The binder covers a patch of the DUF3168 domain-containing protein where a face of beta strands meets its neighbouring loops. The strands present hydrophobic side chains alongside polar and charged ones, while the loops supply prolines, acidic residues and a tryptophan.

Target sequence: MLPIAPMPDVELVAIDLLAEVLDDSVTVGSEWPEDLAQHLPVVAVSLGPSGGSAIKAVTANRGLDIDVLAPTKGEARDLAALVSAHLIAAQGTKRPGAQIYGVDETSFIWLPDPVTNIPRYVLVMSMVVRPA

Starting design, a 63-residue minibinder: MKEDDYGYESEAEFRRRQIRRMLRFIERQMAYLAKMYDETGDPKYREKYDQYLTVYRKLKAQL

A model of the two together, with the target as the first chain:
Amino acid sequence: MLPIAPMPDVELVAIDLLAEVLDDSVTVGSEWPEDLAQHLPVVAVSLGPSGGSAIKAVTANRGLDIDVLAPTKGEARDLAALVSAHLIAAQGTKRPGAQIYGVDETSFIWLPDPVTNIPRYVLVMSMVVRPA
Amino acid sequence: MKEDDYGYESEAEFRRRQIRRMLRFIERQMAYLAKMYDETGDPKYREKYDQYLTVYRKLKAQL
Repeated sequence: MLPIAPMPDVELVAIDLLAEVLDDSVTVGSEWPEDLAQHLPVVAVSLGPSGGSAIKAVTANRGLDIDVLAPTKGEARDLAALVSAHLIAAQGTKRPGAQIYGVDETSFIWLPDPVTNIPRYVLVMSMVVRPA
Repeated sequence: MKEDDYGYESEAEFRRRQIRRMLRFIERQMAYLAKMYDETGDPKYREKYDQYLTVYRKLKAQL
């Protein structure tokens, strides 16, 4: 009888990884702070639609929607590219509770906040994981 | 082509998903701005609230 192990919380895995590698001036979390302008730059990671079923209940493909906000468009873009690069570099590594197999960037889109016009890029990332 | 594209997201589905994410953020901002207006009486918070409500309605109509 095989043990039952739930798939890792990919949102938390990405947040913890990014908090470790990004400068400590960057706010990393699962939600935008309420006083957004006072916490820039911000990286907000949320679980997107699941990208597909686990391969024979062994792995899971999870989508991540990542908002990257900064005081200028150039800063937001540079930070978004850096976030994507760190996540892709995590391919093949082991994190607490998770083995990461594949990470892909599926979208990199300019989407400023419609009211304040705060610069924002949206990343969509795909991550394949298993419990570890 | 692979067996059915159930795992793929269409352009229309992607656009709706991003709209829903923005709507959730706008709802949180409106709640925060309403609280700040209640606490301070500063009309800038009400003005910003009304701006977000206008955008909220436009975005929601696109779903």

At the start, helix 1 of the binder lies across this surface. Its F14 rests on target I109 and V124, R17 pairs with target D65, and R21 pairs with target D65 and D67. Further along, binder M22, F25 and Y32 meet target P114, W32 and E34, respectively. Helix 2 brings Q51, Y52 and V55 against the target loop at D113 to V115.

All structures and outcomes here are computed, and none is confirmed by experiment. Each round makes one or more replacements in the baseline, the best binder design so far, and is judged against it.

## Round 1: G7N

If the binder is given G7N, it is predicted to bind the target about as well as before. Binder G7 sits in a loop and has no steady contact with the target. Asparagine adds a hydrogen bond to the backbone of target S50 and leans on target G51. The cost of holding a flexible loop in place may cancel what these contacts offer. The starting design remains the baseline.

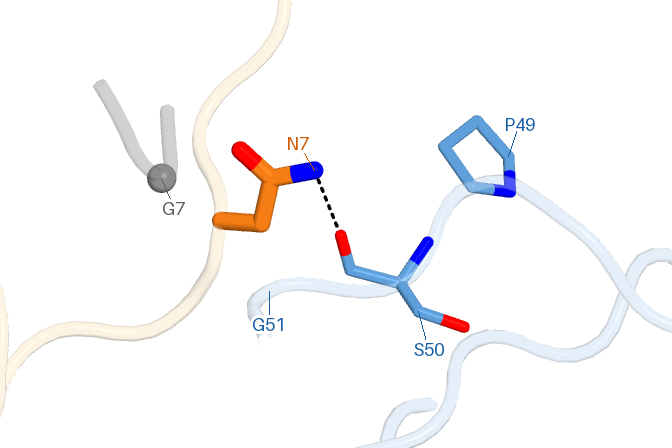
G7N near target P49, S50 and G51, with the old side chain in gray, the new one in orange and target residues in blue. Only one of the repeated predictions is pictured each time, with dashes for its possible hydrogen bonds; the discussion ignores those that don't recur across predictions.

## Round 2: V55A

Carrying V55A, the modelled complex appears about as stable as the baseline. On helix 2, valine lies against target P114, whereas alanine touches the adjacent target V115. One small nonpolar contact seems to stand in for another, and V55 stays.

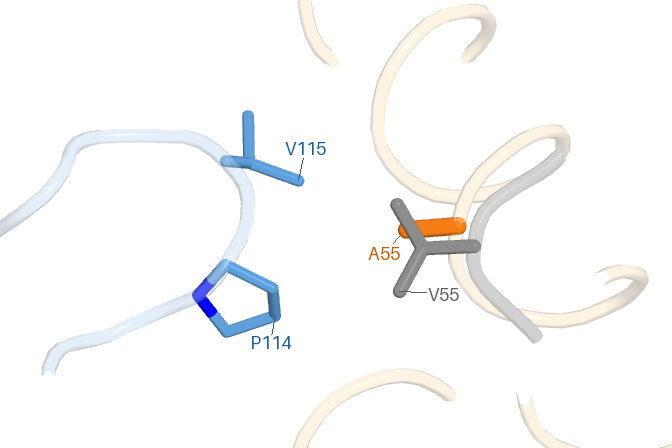
V55A beside target P114 and V115.

## Round 3: M22I + Q29W + Y52W

The M22I + Q29W + Y52W variant is predicted to bind less tightly than the baseline. Beforehand, binder M22 contacts target P114, Q29 grazes target P33 and E34, and Y52 hydrogen-bonds to target D113 while resting on V115. The variant cannot be placed reliably, so its contacts are unknown. Added bulk or loss of the tyrosine hydroxyl could be responsible, but the replacements cannot be judged separately. None is kept.

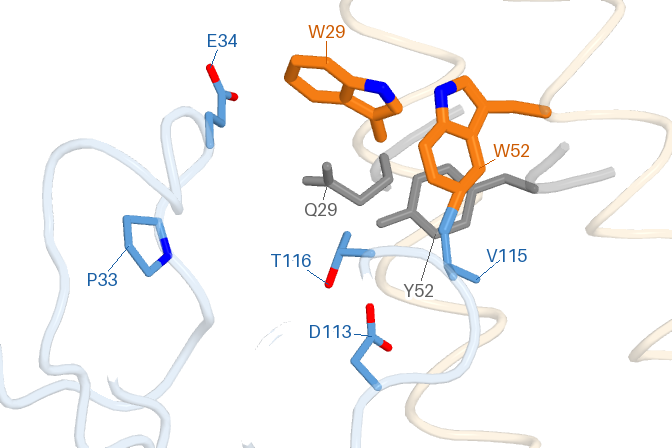
Y52W and Q29W with target P33, E34, D113, V115 and T116.

## Round 4: R21Y

Given R21Y, the binder is expected to bind the target far better. Arginine at this helix 1 position forms salt bridges with target D65 and D67, but also sits close to the like charge of target R120. Tyrosine instead hydrogen-bonds to target S107 and lays its ring against target I109, L111 and V124.

The pose shifts with it. Binder Q18 reaches target I109, M22 reaches target L111 and F25 reaches target D113, while R17 leaves target P49. Covering the hydrophobic patch with a large ring and relieving the charge repulsion plausibly outweigh the lost salt bridges. R21Y enters the baseline.

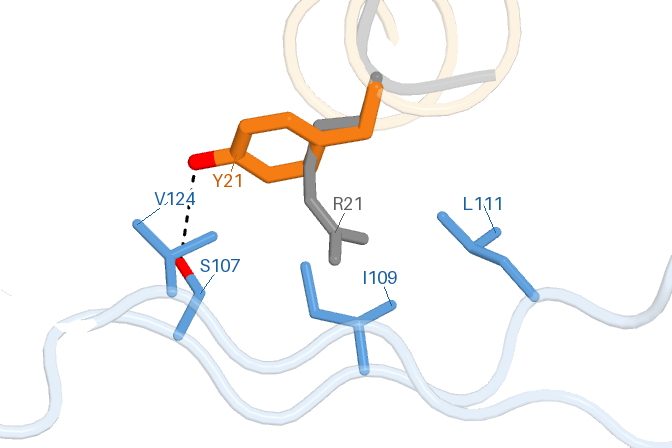
R21Y with target S107, I109, L111 and V124, the old binder laid onto the new pose.

## Round 5: Q29H

With Q29H, the computed complex appears far less stable than the baseline. Glutamine on helix 1 only brushes target W32, and histidine settles against it. Elsewhere, binder R28 gains a hydrogen bond to target S46 and binder Q18 loses touch with target I109. These modest changes do not explain so large a drop. Q29 stays.

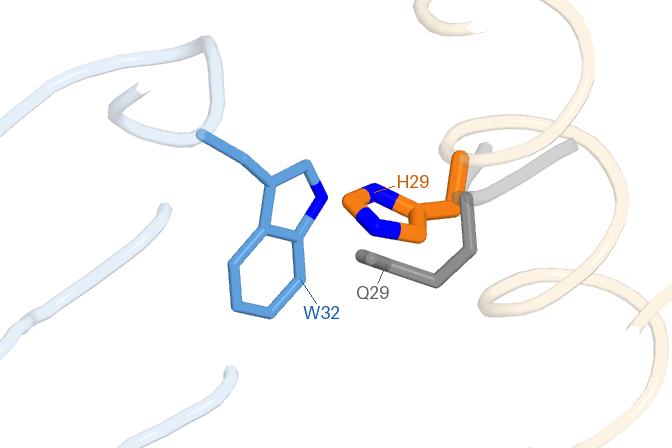
Q29H next to target W32.

## Round 6: Y32W

The Y32W variant is predicted to bind more tightly than the baseline. In the current pose, binder Y32 on helix 1 merely skims the target loop from W32 to D35. The larger tryptophan makes fuller contact with target W32 and E34. Binder F25 also gains contact with target D67, and binder R28 gains a hydrogen bond to target S46 and a salt bridge to target D65. The broader ring probably seats this end of the helix more closely. Y32W is carried forward.

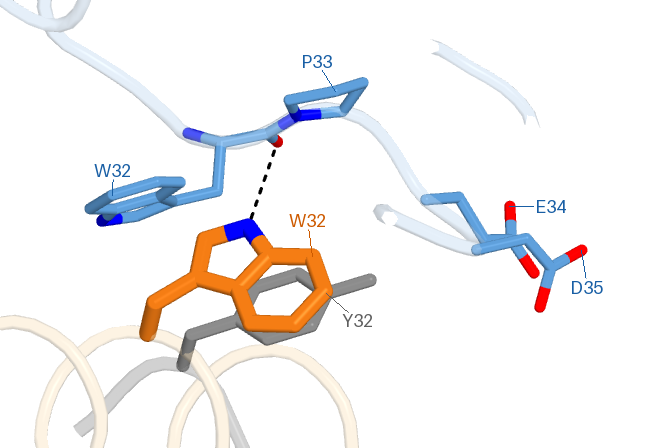
Binder Y32W beside target W32, P33, E34 and D35.

## Round 7: D4N + D5F + F25H

If the binder receives D4N + D5F + F25H, it is expected to bind worse. Loop positions 4 and 5 make no lasting target contact before or after. On helix 1, F25 nestles among target W32, D67, D113, P114 and R120. Histidine hydrogen-bonds to target D113 but retains packing only with target R120. Binder Y21 also loses its hold on target S107, and binder R28 its packing with target S46. The smaller, more polar ring is the likeliest cause, although this round does not isolate it. The baseline is unchanged.

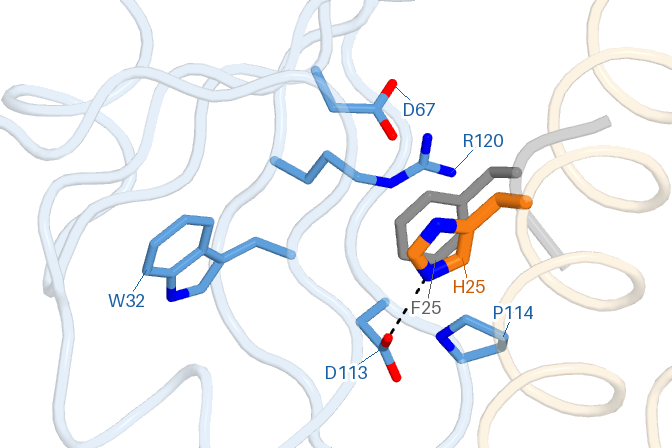
F25H among target W32, D67, D113, P114 and R120.

## Round 8: D4N + K35R + K48L

Carrying D4N + K35R + K48L, the complex is modelled as about as stable as the baseline. Binder position 4 still has no steady partner. On helix 1, K35 forms a salt bridge with target E31 that arginine does not maintain. On helix 2, position 48 only grazes target V115 as either lysine or leucine. Binder F25 loses target D67, and binder R28 loses its packing with target S46 and its salt bridge to D65. The contacts do not show why these losses cost so little. The replacements are not kept.

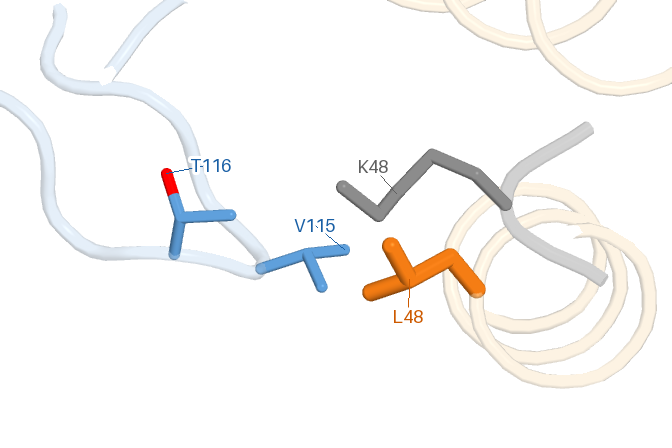
K48L near target V115 and T116.

## Round 9: M22Y + F25Y + K44R

The M22Y + F25Y + K44R variant is computed to bind more tightly than the baseline. Binder Y22 preserves the methionine's contacts with target L111 and P114 and adds a hydrogen bond to the backbone of target P112. Binder Y25 keeps the phenylalanine's neighbours and adds a hydrogen bond to target D113. Binder R28 now also leans on target W32, while position 44 on helix 2 engages the target with neither side chain.

The tyrosines probably help by adding polar anchors without giving up packing, though no single replacement can take the credit. All three enter the baseline.

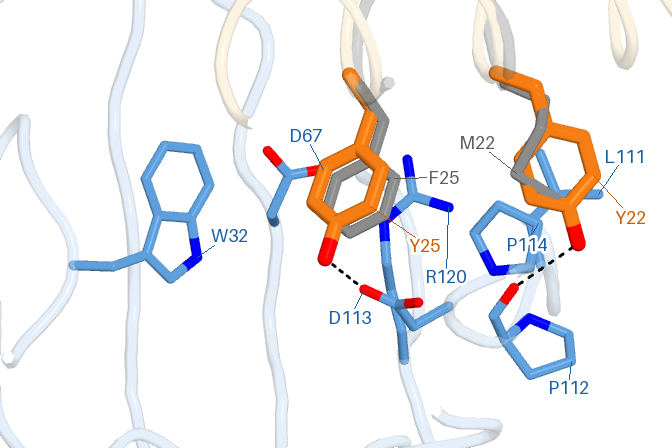
F25Y and M22Y with target W32, D67, L111, P112, D113, P114 and R120.

## Round 10: Y21H + Y25L + R28K

Given Y21H + Y25L + R28K, the binder is predicted to bind far worse, and it adopts a different pose. Binder H21 hydrogen-bonds to target D67, giving up target S107 and the hydrophobic patch. Binder L25 retains only target W32 from the tyrosine's surroundings. Binder K28 pairs with target E31, where arginine engages target W32, S46, D65 and D67. The middle of helix 1 seems to lose its anchoring, with each replacement's share unresolved. The baseline stands.

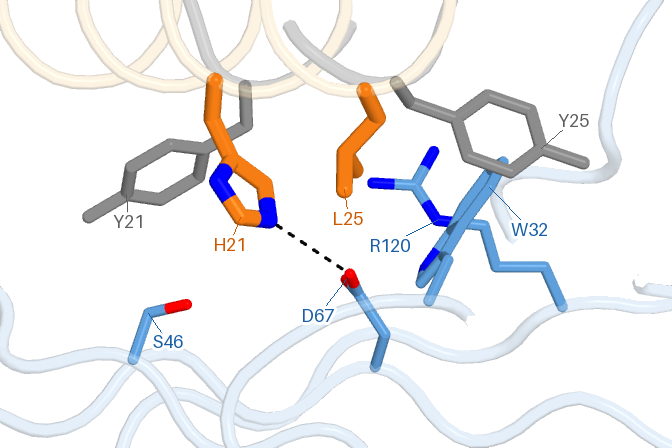
Y21H and Y25L with target W32, S46, D67 and R120, the old binder laid onto the new pose.

## Round 11: R24K + W32F + Q51R

With R24K + W32F + Q51R, the predicted complex appears far less stable than the baseline. Binder R24 touches target P49 and pairs with target D65. Binder W32 lies along target W32, P33 and E34 and hydrogen-bonds to the backbone of target W32, while binder Q51 rests on target V115.

None of the new side chains holds a steady contact. The pose shifts, and packing is lost between binder Y21 and target S107, Y25 and target D67, and R28 and target W32. Phenylalanine lacks the indole NH and lysine lacks arginine's broad charged head, so even these conservative replacements may remove useful features. Their effects are not separated, and all three are dropped.

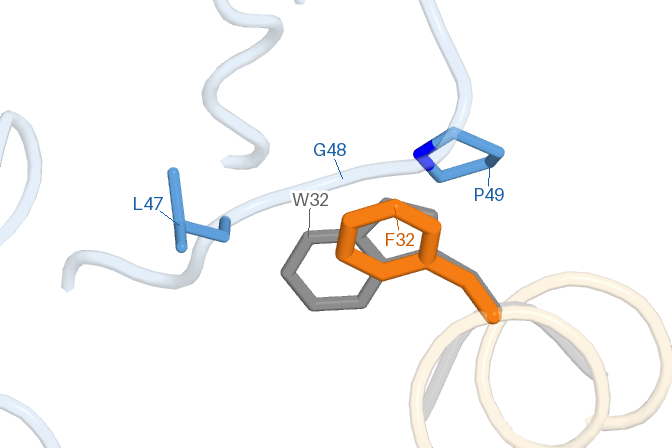
Binder W32F with target L47, G48 and P49, the old binder laid onto the new pose.

## Round 12: Y25H

The Y25H variant is predicted to bind far less tightly than the baseline. Binder Y25 spans target W32, D67, P114 and R120 and hydrogen-bonds to target D113. With histidine, no trustworthy arrangement emerges. This single replacement supports the suspicion from round 7 that histidine is too small or too polar for the space between the target's strands and loops. Y25 stays.

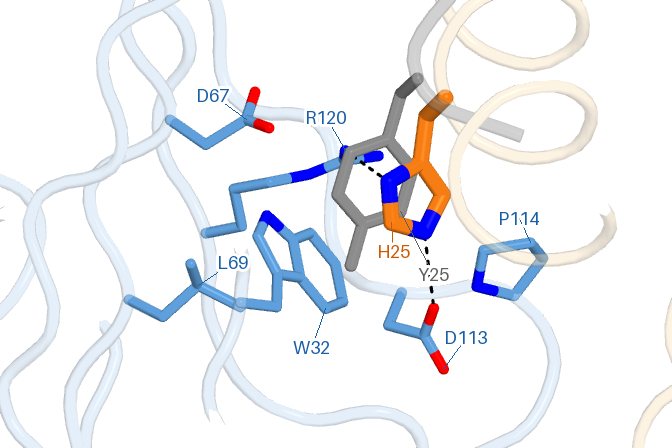
Y25H with target W32, D67, L69, D113, P114 and R120.

## Round 13: Y22K + Y25F + Y52L

If the binder takes Y22K + Y25F + Y52L, it is expected to bind far worse. In the baseline, these tyrosines all contact target P114, with Y22 hydrogen-bonded to the backbone of target P112, and Y25 and Y52 to target D113. The replacements remove those hydroxyls, and the variant's placement is uncertain. Earlier baselines accommodate F25, which points toward positions 22 and 52 or the combined loss. The variant is set aside.

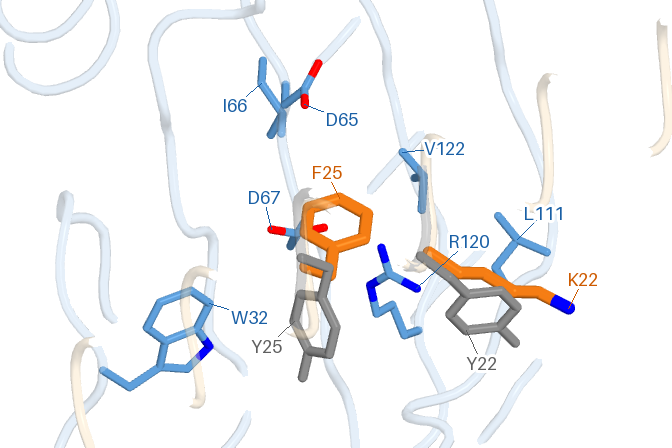
Y25F and Y22K with target W32, D65, D67, L111, R120 and V122, the variant laid onto the earlier design's pose.

## Round 14: Y52R

Carrying Y52R, the modelled complex appears far less stable than the baseline. From helix 2, tyrosine hydrogen-bonds to target D113 and lies along target D113, P114 and V115. Arginine could in principle pair with the aspartate, but the variant finds no dependable pose. This loop appears to need the shape of the tyrosine ring more than an opposite charge. Y52 is retained.

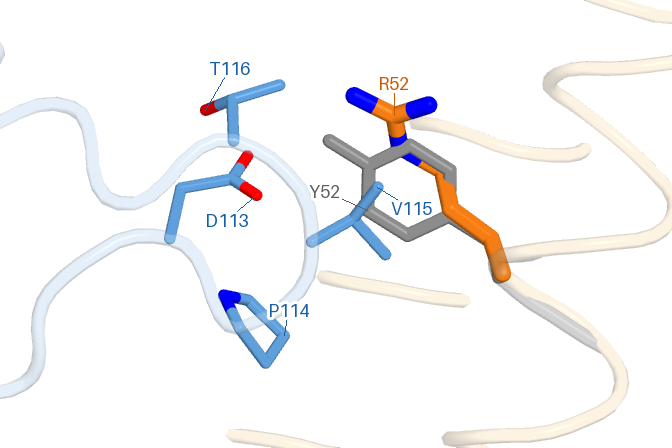
Y52R with target D113, P114, V115 and T116, the variant laid onto the earlier design's pose.

## Round 15: D4N

The D4N variant is predicted to bind about as tightly as the baseline. Neither side chain at this binder loop position contacts the target steadily, which fits the lack of effect from removing the charge. D4 stays.

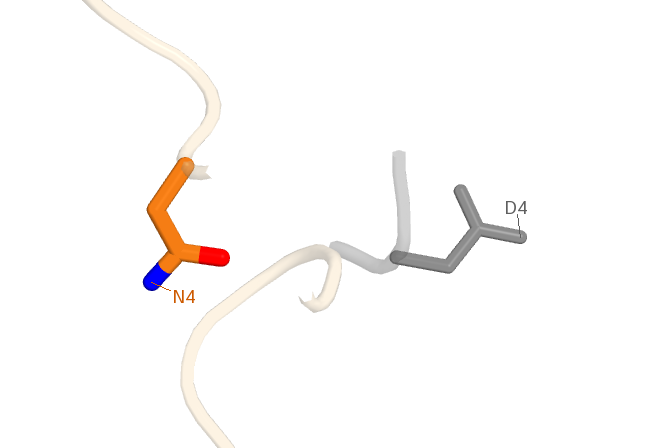
D4N with the old binder laid onto the new pose and no target residue close enough to draw.

## Round 16: Y21K

Given Y21K, the binder is expected to bind far worse. In a different pose, lysine forms salt bridges with target D65 and D67, abandoning the tyrosine's contacts with target S107, I109, L111 and V124. Arginine, histidine and lysine at this position all turn toward the target's aspartates, and all occur in designs with much weaker predicted binding. Covering the hydrophobic patch thus seems the more valuable role for position 21. Y21 is kept.

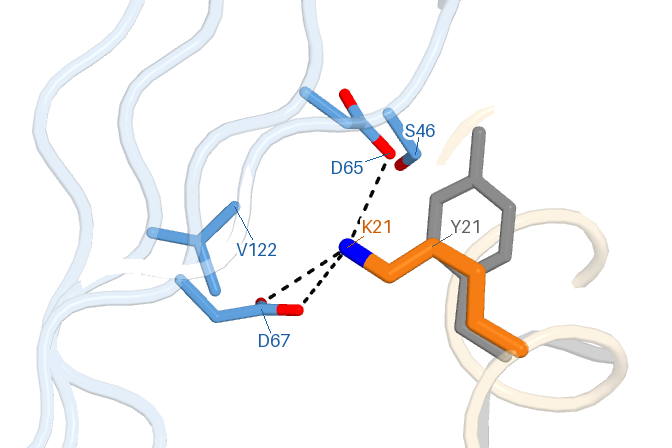
Y21K with target S46, D65, D67 and V122, the old binder laid onto the new pose.

## Final design

The best design is the baseline from round 9, which carries R21Y + M22Y + F25Y + Y32W + K44R. Its interface is modelled with confidence, and it is predicted to bind far better than the start.

Final sequence: MKEDDYGYESEAEFRRRQIRYYLRYIERQMAWLAKMYDETGDPRYREKYDQYLTVYRKLKAQL

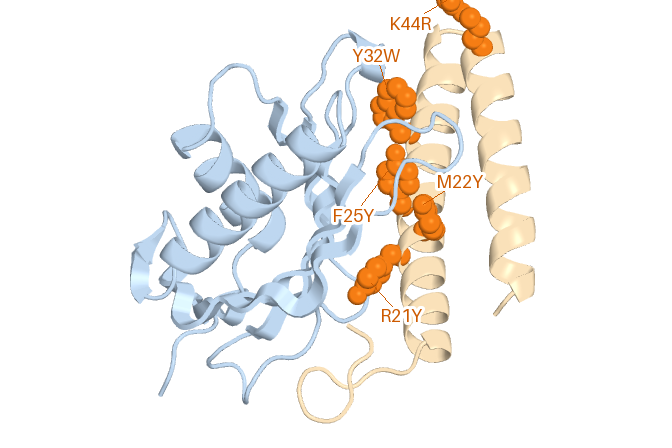
The whole final complex, with the target in pale blue, the binder in pale orange and side chains that differ from the start as orange spheres.

## What this target wants

The predictions favor large aromatic side chains that combine packing with a hydrogen bond. Single replacements support tyrosine at binder position 21 for target S107 and the I109, L111 and V124 patch, tyrosines at 25 and 52 for target D113 and its loop, and tryptophan at 32 for the target loop from W32 to E34. Support is less direct for tyrosine at binder position 22, against target L111 to P114, and for arginines at 24 and 28, facing the target's strand aspartates, because these change only alongside other residues.

The predictions disfavor a positive charge at binder position 21 or 52, even with target aspartates nearby, and histidine at 25 or 29. The single replacements tried at binder positions 4, 7 and 55 make little difference. Above all, the predictions favor keeping the central aromatic contacts over trading them for salt bridges or smaller rings.